Side-chain changes in a minibinder against a pectinesterase inhibitor domain

A partner for this site on a pectinesterase inhibitor domain-containing protein from Pentapetalae has to satisfy two kinds of chemistry at once. The mostly helical surface mixes alanines, a methionine and aromatic rings, which invite nonpolar cover, with charged groups that need water or a polar partner.

The target sequence is: MFVHIDMYLFPFLTTPHDNLIQKTCNSTKYYDLCLSCLKSNPNSPNADTKGLAVIMVGIGMANATATSSYLSFQLLGTTNDTKMEKVLKECADKYTYAGDALQASVQNLVAESYDYAYMHITAAADYPNACHNAFKRYPGLAYPLELARREDGLKHICYVVLGIIDLLGW

The starting design, a 73-residue minibinder, is: MIDVSKMSDEELEAVLEEFMAFVESPEFKKASPEDIEAMIEILEDFKDVALDRDNFKSFLLTLYLIRRLLRRL

The predicted pose of the binder on its target:
């Protein structure tokens, strides 16, 4: 049974931080992704808008690290094609660079240096593109479907962070 | 038209430093939207070249400059 109407009629069932999370995510390009990520994190109820951005960056960092590991330990070991090996190693580096950029953005957010935070998050979103472009250098090399899903996932997380940073200002 | 892919890393950094000086100058506030858009197009080429070379300094400088220019539009 769905009780949406009861939520509007009984405001004591709605916390201020549920309103903040919804309001914050409503300003982003990927509302449902933003909402599911922030609601799943136990620190979100105590976070302000800057804290929500930091939480989202942390999710992006974990995602970037997991994708770099996927490239290194699952894909690289399944090929003996020298061109594929070179591209997979390059891609693993790019996702490591994305994680490093996301990590640097945490310090920018804490210092309220929002232009530098924006710069680093944009860099983190561009590194997956560099990996995809590395595959395009070899026309016979297929871009794995799971890697494409991971590319979109990380880029969407980054775009959510950029939307939150725009709420914080300059 | 200059082919950015033929520039050395040192040449890239020198041009990006000139862009940095420009965005910090009074001339930046007076630049037309058309000039701003043209600079962004040039900087997109710098971004692609710097990223392909793993030139982190030029890549990050370019992203910062594009953000500053977009804020003028």
């Amino acid at each position: 049974m769905f009780v949406h109407i009861d939520m509007y009629l009984f405001p004591f069932l709605t916390t201020p931080h549920d309103n903040l999370i919804q309001k914050t995510c409503n300003s982003t390009k990927y509302y449902d992704l933003c909402l599911s990520c922030l609601k799943s994190n136990p620190n979100s109820p105590n976070a302000d808008t800057k804290g929500l951005a930091v939480i989202m960056v942390g999710i992006g960092m974990a995602n970037a690290t997991a994708t770099s590991s996927y490239l290194s330990f699952q894909l690289l070991g399944t090929t003996n094609d020298t061109k594929m090996e070179k591209v997979l190693k390059e891609c693993a580096d790019k996702y490591t660079y994305a994680g490093d950029a996301l990590q640097a953005s945490v310090q920018n957010l804490v210092a309220e240096s929002y232009d530098y935070a924006y710069m680093h998050i944009t860099a983190a979103a561009d590194y997956p593109n560099a990996c995809h472009n590395a595959f395009k250098r070899y026309p016979g090399l297929a871009y794995p479907l799971e890697l494409a899903r991971r590319e979109d996932g990380l880029k969407h997380i980054c775009y959510v962070v950029l939307g939150i940073i725009d709420l914080l200002g300059w | 038209m200059i082919d950015v892919s033929k520039m050395s890393d040192e040449e890239l950094e020198a041009v990006l430093e000139e862009f940095m000086a420009f965005v910090e100058s009074p001339e930046f506030k007076k630049a037309s939207p058309e000039d701003i858009e043209a600079m962004i197009e040039i900087l997109e080429d710098f971004k692609d070249v710097a990223l392909d070379r793993d030139n982190f300094k030029s890549f990050l400088l370019t992203l910062y400059l594009i953000r500053r220019l977009l804020r003028r539009l």

All structures and effects on binding described here are predicted by computer, and none is measured at the bench.

In the starting design, helix 4 supplies most of the interface, laying F59, L60, L63 and Y64 along the target's surface between Y116 and Y127. Binder residues K47, D54 and R67 form salt bridges with target residues D126, K94 and D166, respectively. Each candidate is built from and compared with the parent, the best design up to that point, and its changes are kept only if it replaces that parent.

Candidate 1 changes K to Q at position 47, D to I at position 54 and F to M at position 56. In the parent, K47 and D54 pair with target D126 and K94, while F56 lies against target Y97 and Y127. The modelled interaction gets much weaker, and no reliable bound arrangement emerges. Removing the paired charges is a plausible cause, although the loss of the ring may also contribute.

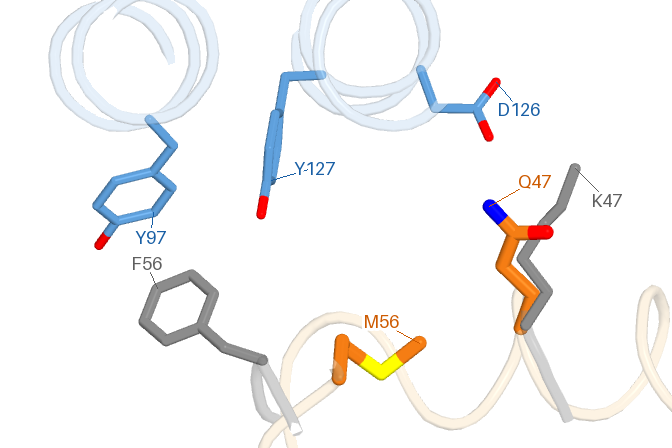
F to M at position 56 and K to Q at position 47 are overlaid on the parent's pose near target Y97, D126 and Y127, with old side chains gray, new ones orange and target residues blue. Dashes in these pictures mark polar contacts in a single prediction; the discussion ignores those that don't recur across predictions.

Candidate 2 makes a single change in helix 3, K to Y at position 47, where the lysine pairs with target D126. The result is a far weaker modelled interaction, with the binder's placement uncertain. Tyrosine is bulky and neutral, which suggests that the aspartate is better served by a flexible, positive partner.

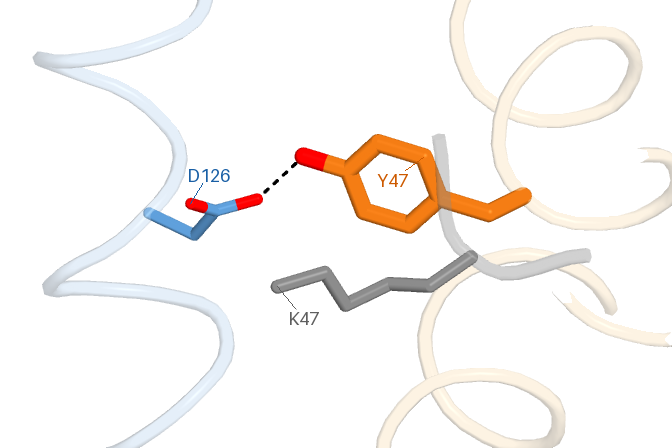
K to Y at position 47 is shown beside target D126.

Candidate 3 changes L to D at position 60 and L to Y at position 63, both in helix 4. L60 covers target M119 and H120, and L63 covers target T122 and A123. The modelled interaction weakens sharply, leaving no dependable geometry. Burying a carboxylate beside methionine is probably costly, and tyrosine may be too large, but the two effects cannot be separated.

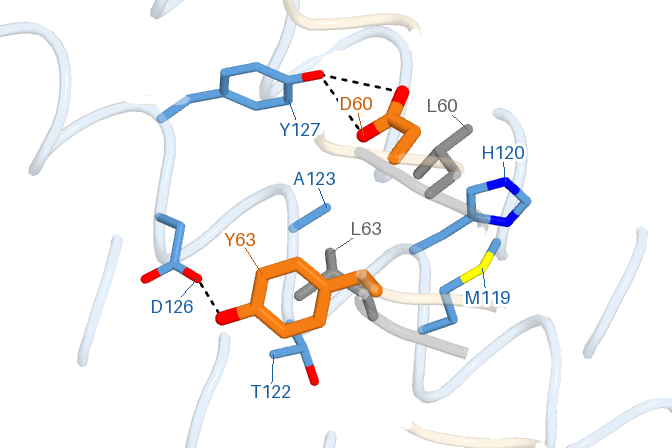
L to D at position 60 and L to Y at position 63 appear with target M119, H120, T122 and A123.

Candidate 4 combines F to L at position 59 with L to Y at position 63. The F59 ring rests on target A123, D126 and Y127, next to the contact of L63 with T122 and A123. Here the modelled interaction is much weaker and the docking is unresolved. Shrinking one side chain while enlarging its neighbor may spoil the fit around target A123.

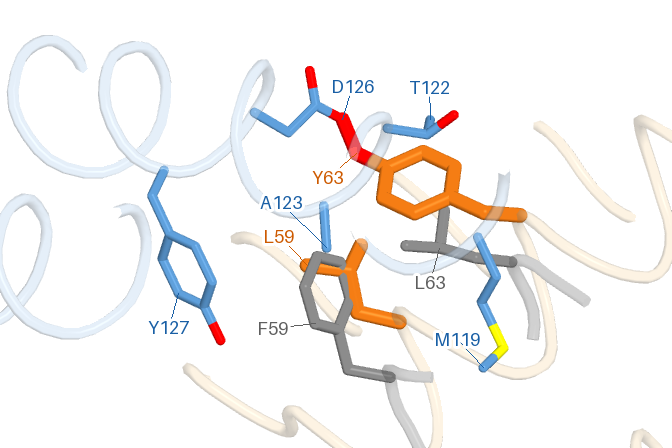
F to L at position 59 and L to Y at position 63 are drawn with target T122, A123, D126 and Y127.

Candidate 5 changes only F to S at position 59, the residue facing target A123, D126 and Y127. This greatly weakens the modelled interaction, and the binder has no well-defined position. A small polar serine probably leaves bare the surface that the ring covers.

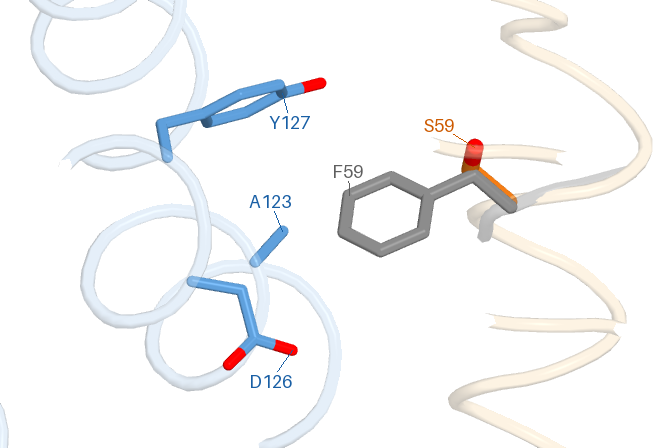
F to S at position 59 is overlaid on the parent's pose beside target A123, D126 and Y127.

Candidate 6 changes F to V at position 28, a helix 2 residue with no consistent contact with the target. The modelled interaction gets stronger, and this candidate becomes the parent. V28 makes no consistent contact either, so the interface does not explain the gain. An effect on the packing of the binder's own helices is possible.

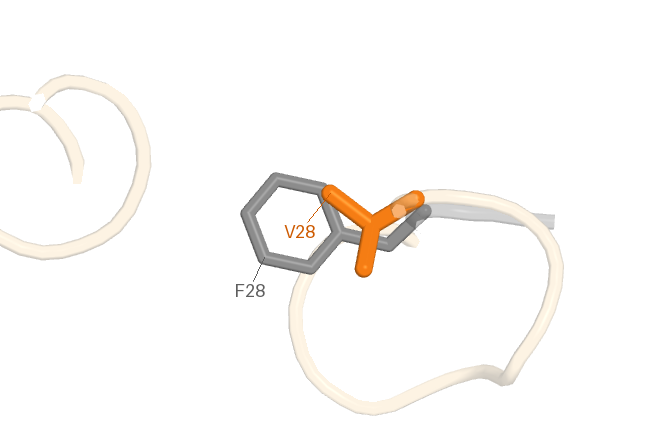
F to V at position 28 is shown, with no target residue near enough to draw.

Candidate 7 changes F to I at position 59 and L to D at position 60. F59 meets target A123, D126 and Y127, and L60 meets target M119 and H120. A much weaker modelled interaction follows, without a trustworthy pose. The likely reason is that adjacent positions both lose nonpolar surface while a charge enters the patch.

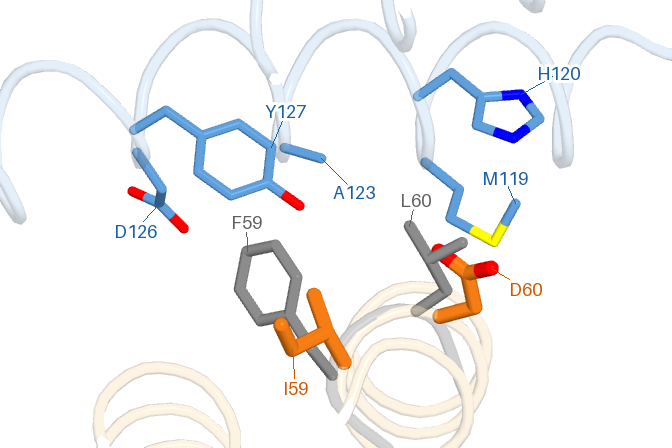
F to I at position 59 and L to D at position 60 are overlaid on the parent's pose with target M119, H120, A123, D126 and Y127.

Candidate 8 changes L to V at position 63, over target T122 and A123. The modelled interaction becomes far weaker, and the binder cannot be placed with confidence. Nonpolar character alone appears insufficient here. Valine is shorter than leucine and branches next to the backbone, so it may both fall short of the target and sit less comfortably in a helix.

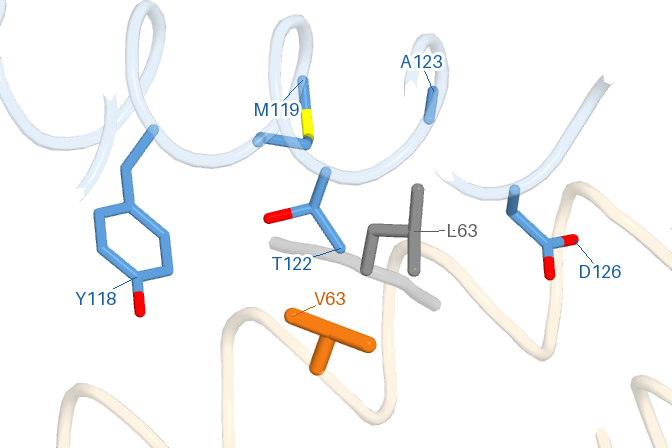
L to V at position 63 is seen among target Y118, M119, T122, A123 and D126.

Candidate 9 changes V to F at position 15, L to M at position 51 and F to P at position 56. V15 has no regular target partner, L51 touches target Y127 and A130, and F56 touches target Y97. The modelled interaction gets weaker. M51 keeps the leucine's contacts and adds target D126, but F15 and P56 hold no steady contact. The K47 salt bridge to target D126 and the L60 contact with target H120 also disappear. Proline may disturb the start of helix 4, or methionine may crowd K47.

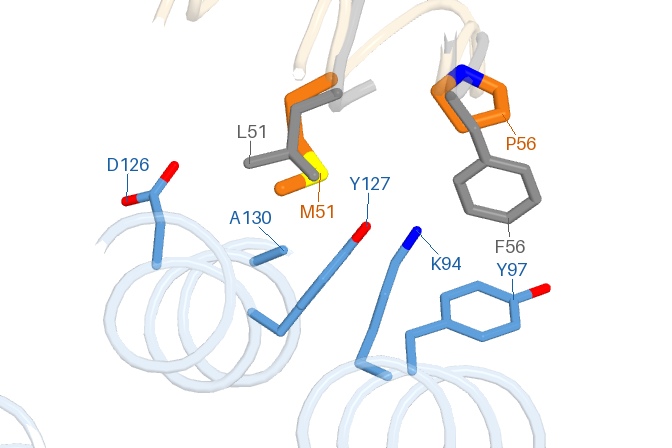
L to M at position 51 and F to P at position 56 appear with target K94, Y97, D126, Y127 and A130.

Candidate 10 changes L to F at position 60 and L to R at position 70. L60 lies on target M119 and H120, whereas L70 makes no lasting target contact. The modelled interaction strengthens, and both changes join V28 in the new parent. F60 retains the old contacts and also reaches target A123, while R70 stays off the interface. Fuller cover of the patch is a reasonable explanation, though an indirect contribution from R70 cannot be excluded.

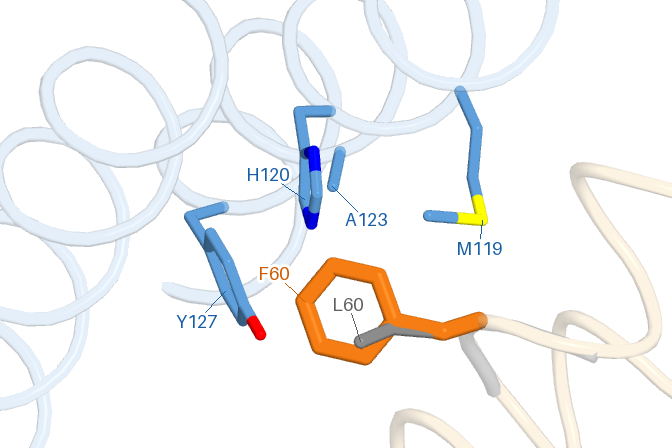
L to F at position 60 is shown against target M119, H120, A123 and Y127.

Candidate 11 changes E to R at position 13, E to M at position 44 and F to Y at position 59. Of the old residues, only F59 consistently touches the target, at A123, D126 and Y127. The modelled interaction is much weaker. Y59 stays on A123 and D126 and hydrogen bonds to the latter, but loses Y127, while binder L63 gains target M119. R13 and M44 remain off the interface. The hydroxyl may draw the ring away from Y127, although this candidate does not isolate it.

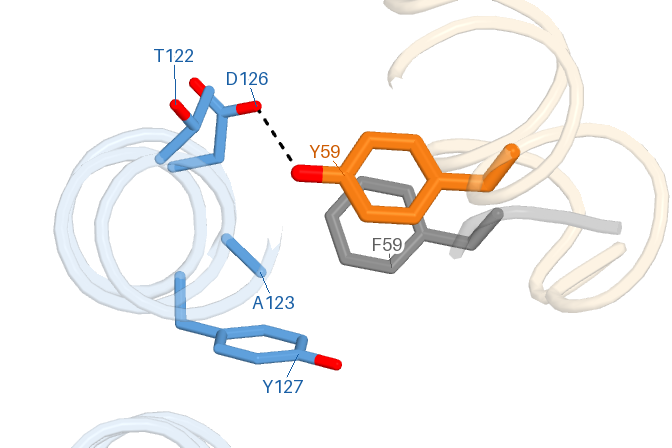
F to Y at position 59 is drawn with target T122, A123, D126 and Y127.

Candidate 12 changes F to W at position 59, again over target A123, D126 and Y127. The modelled interaction loses much of its strength, and no clear binding mode remains. The larger indole probably does not fit the space that a phenyl ring occupies.

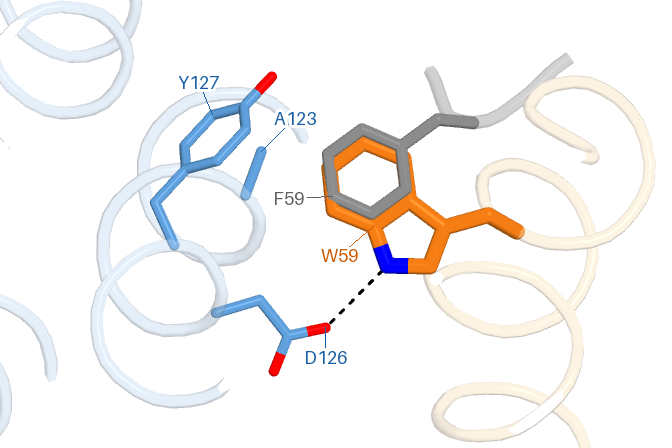
F to W at position 59 appears beside target A123, D126 and Y127.

Candidate 13 changes E to D at position 17 in helix 1 and A to L at position 50 in helix 3, neither in regular contact with the target. The modelled interaction gets far weaker. The new residues also stay off the target, and binder F56 gains contact with target Y127, so the contacts do not account for the loss. Strain within the binder is one possibility.

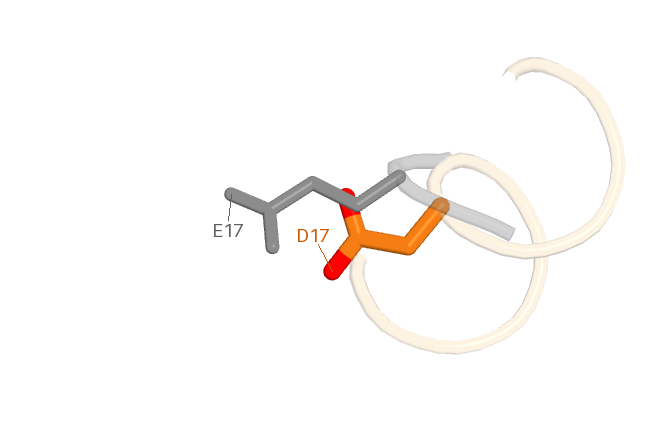
E to D at position 17 is shown, with no target residue within drawing range.

Candidate 14 pairs F to Y at position 59 with L to F at position 65. F59 sits on target A123, D126 and Y127, and L65 has no stable target partner. The pair yields a much weaker modelled interaction. Y59 again exchanges Y127 for a hydrogen bond to D126, and F65 does not engage the target. Binder D52 gains a salt bridge to target R137 and L63 reaches target M119, but these additions apparently do not compensate.

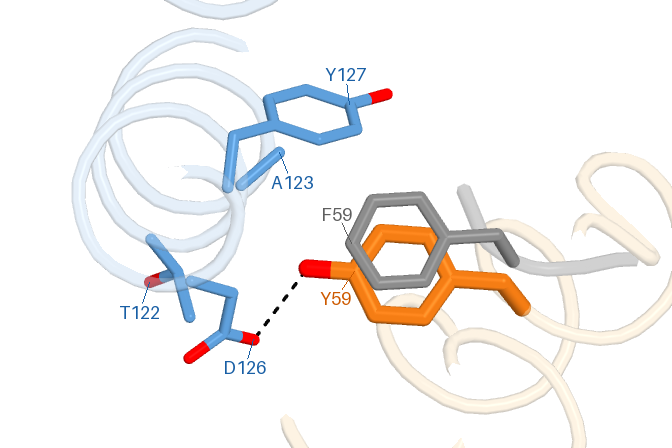
Target T122, A123, D126 and Y127 are shown around F to Y at position 59.

Candidate 15 changes F to T at position 60 and R to K at position 71. F60 covers target M119, H120 and A123, while R71 lies against target D115 and W170 and forms a salt bridge with D115. The modelled interaction weakens greatly. T60 reaches only M119, whereas K71 keeps the salt bridge and W170 and adds a hydrogen bond to the backbone of target G169. Lost cover at position 60 therefore seems the likelier cause.

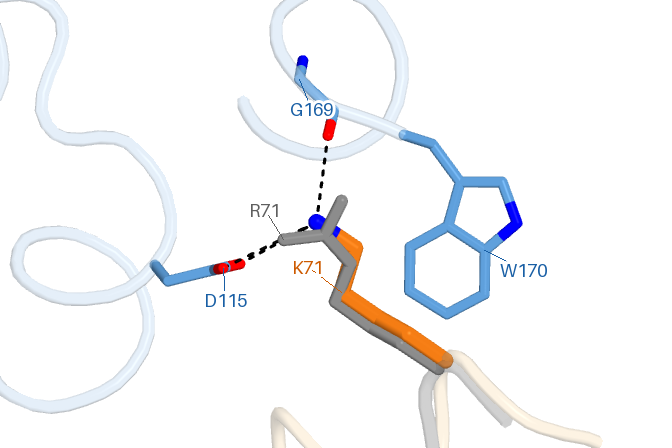
R to K at position 71 is drawn with target D115, G169 and W170.

Candidate 16 changes F to Y at position 59 alone, adding a hydroxyl to the ring that contacts target A123, D126 and Y127. The modelled interaction is again far weaker. The hydrogen bond to D126 forms and the ring leaves Y127, while binder F56 and L63 pick up target Y127 and M119, respectively. This change is thus sufficient for a large predicted loss, perhaps because the new bond does not repay the cost of shedding water and shifting the ring.

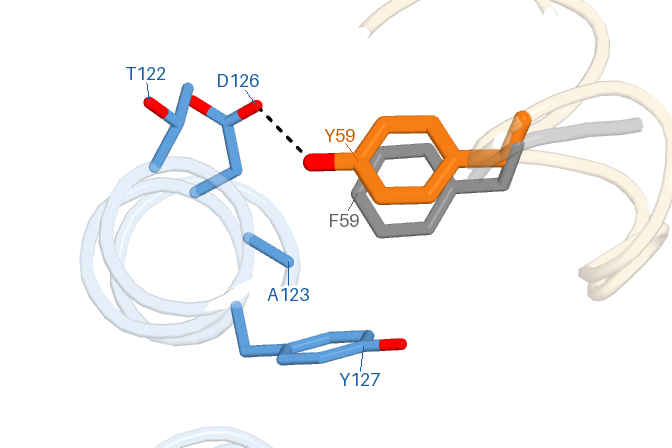
F to Y at position 59 is seen next to target T122, A123, D126 and Y127.

Candidate 17 changes R to S at position 67 and R to N at position 71. R67 touches target Y118 and pairs with target D115 and D166, while R71 pairs with D115 and touches target W170. The modelled interaction gets much weaker. S67 contacts only W170, and N71 merely grazes it. Short neutral side chains leave the aspartates without these charge partners, which probably explains the loss.

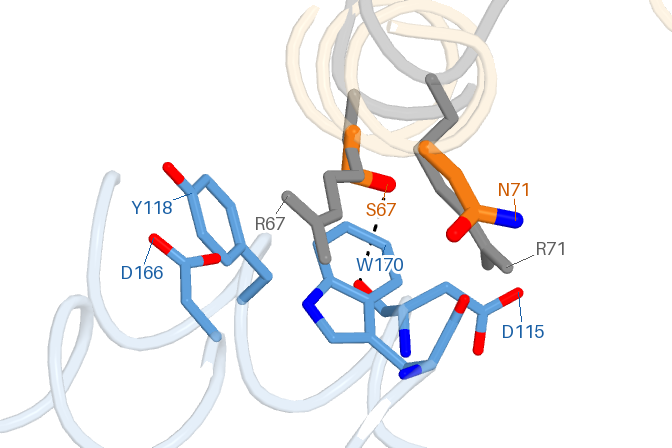
R to S at position 67 and R to N at position 71 appear with target D115, Y118, D166 and W170.

Candidate 18 changes F to M at position 60, T to S at position 62 and R to K at position 71. F60 covers target M119, H120 and A123, T62 has no steady partner on the target, and R71 engages target D115 and W170. The modelled interaction gets stronger, and all three changes are kept. M60 preserves the ring's contacts, S62 stays off the interface, and K71 retains the arginine's partners while hydrogen bonding to the backbone of target G169. Binder F56 loses target Y97. A flexible methionine and the added hydrogen bond may both help, but no change is isolated.

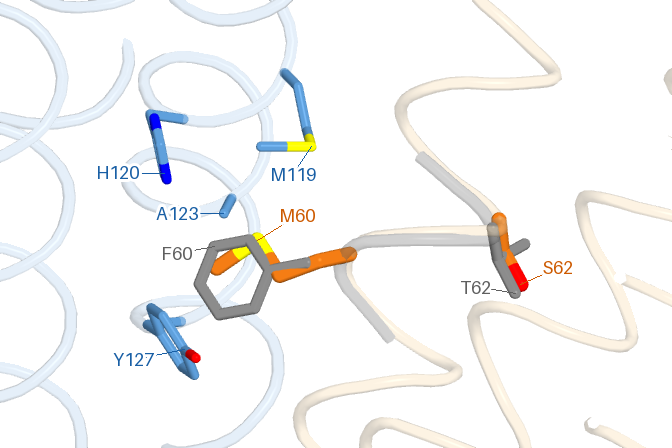
F to M at position 60 and T to S at position 62 are shown with target M119, H120, A123 and Y127.

Candidate 18 is the best design overall, with a confidently predicted interface and a far stronger modelled interaction than the start. It carries V28, M60, S62, R70 and K71.

Its sequence is: MIDVSKMSDEELEAVLEEFMAFVESPEVKKASPEDIEAMIEILEDFKDVALDRDNFKSFMLSLYLIRRLRKRL

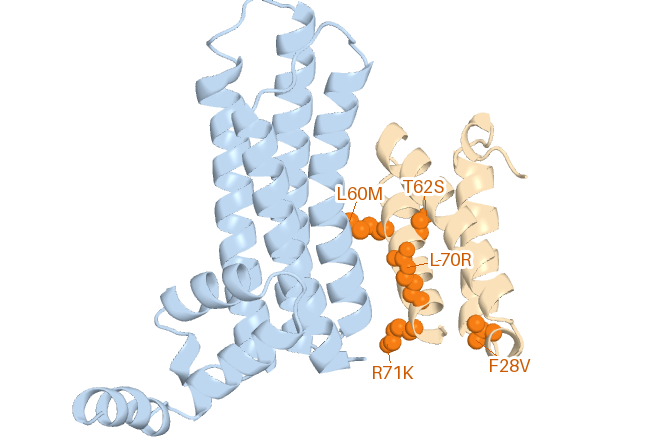
The whole final complex is shown with the target pale blue, the binder pale orange and side chains that differ from the start as orange spheres.

For this target, the predictions favor a closely fitted nonpolar helix face around target A123. Binder position 59 prefers phenylalanine over serine, tyrosine or tryptophan, and position 63 prefers leucine over valine. Position 60 is more tolerant, accepting leucine, phenylalanine or methionine, with the better designs spanning target M119, H120 and A123. Binder L51 and Y64 extend this face toward target A130 and Y116.

Around that core, the predictions favor complementary charges: binder K47 for target D126, D54 for target K94, R67 for target D115 and D166, and lysine or arginine at position 71 for D115, beside target W170. They argue against neutralizing these charges or placing short polar residues at position 60, although most of that evidence comes from combined changes. They also disfavor gaining a hydrogen bond at the expense of ring packing, and they show that changes away from the interface can move the modelled interaction in either direction.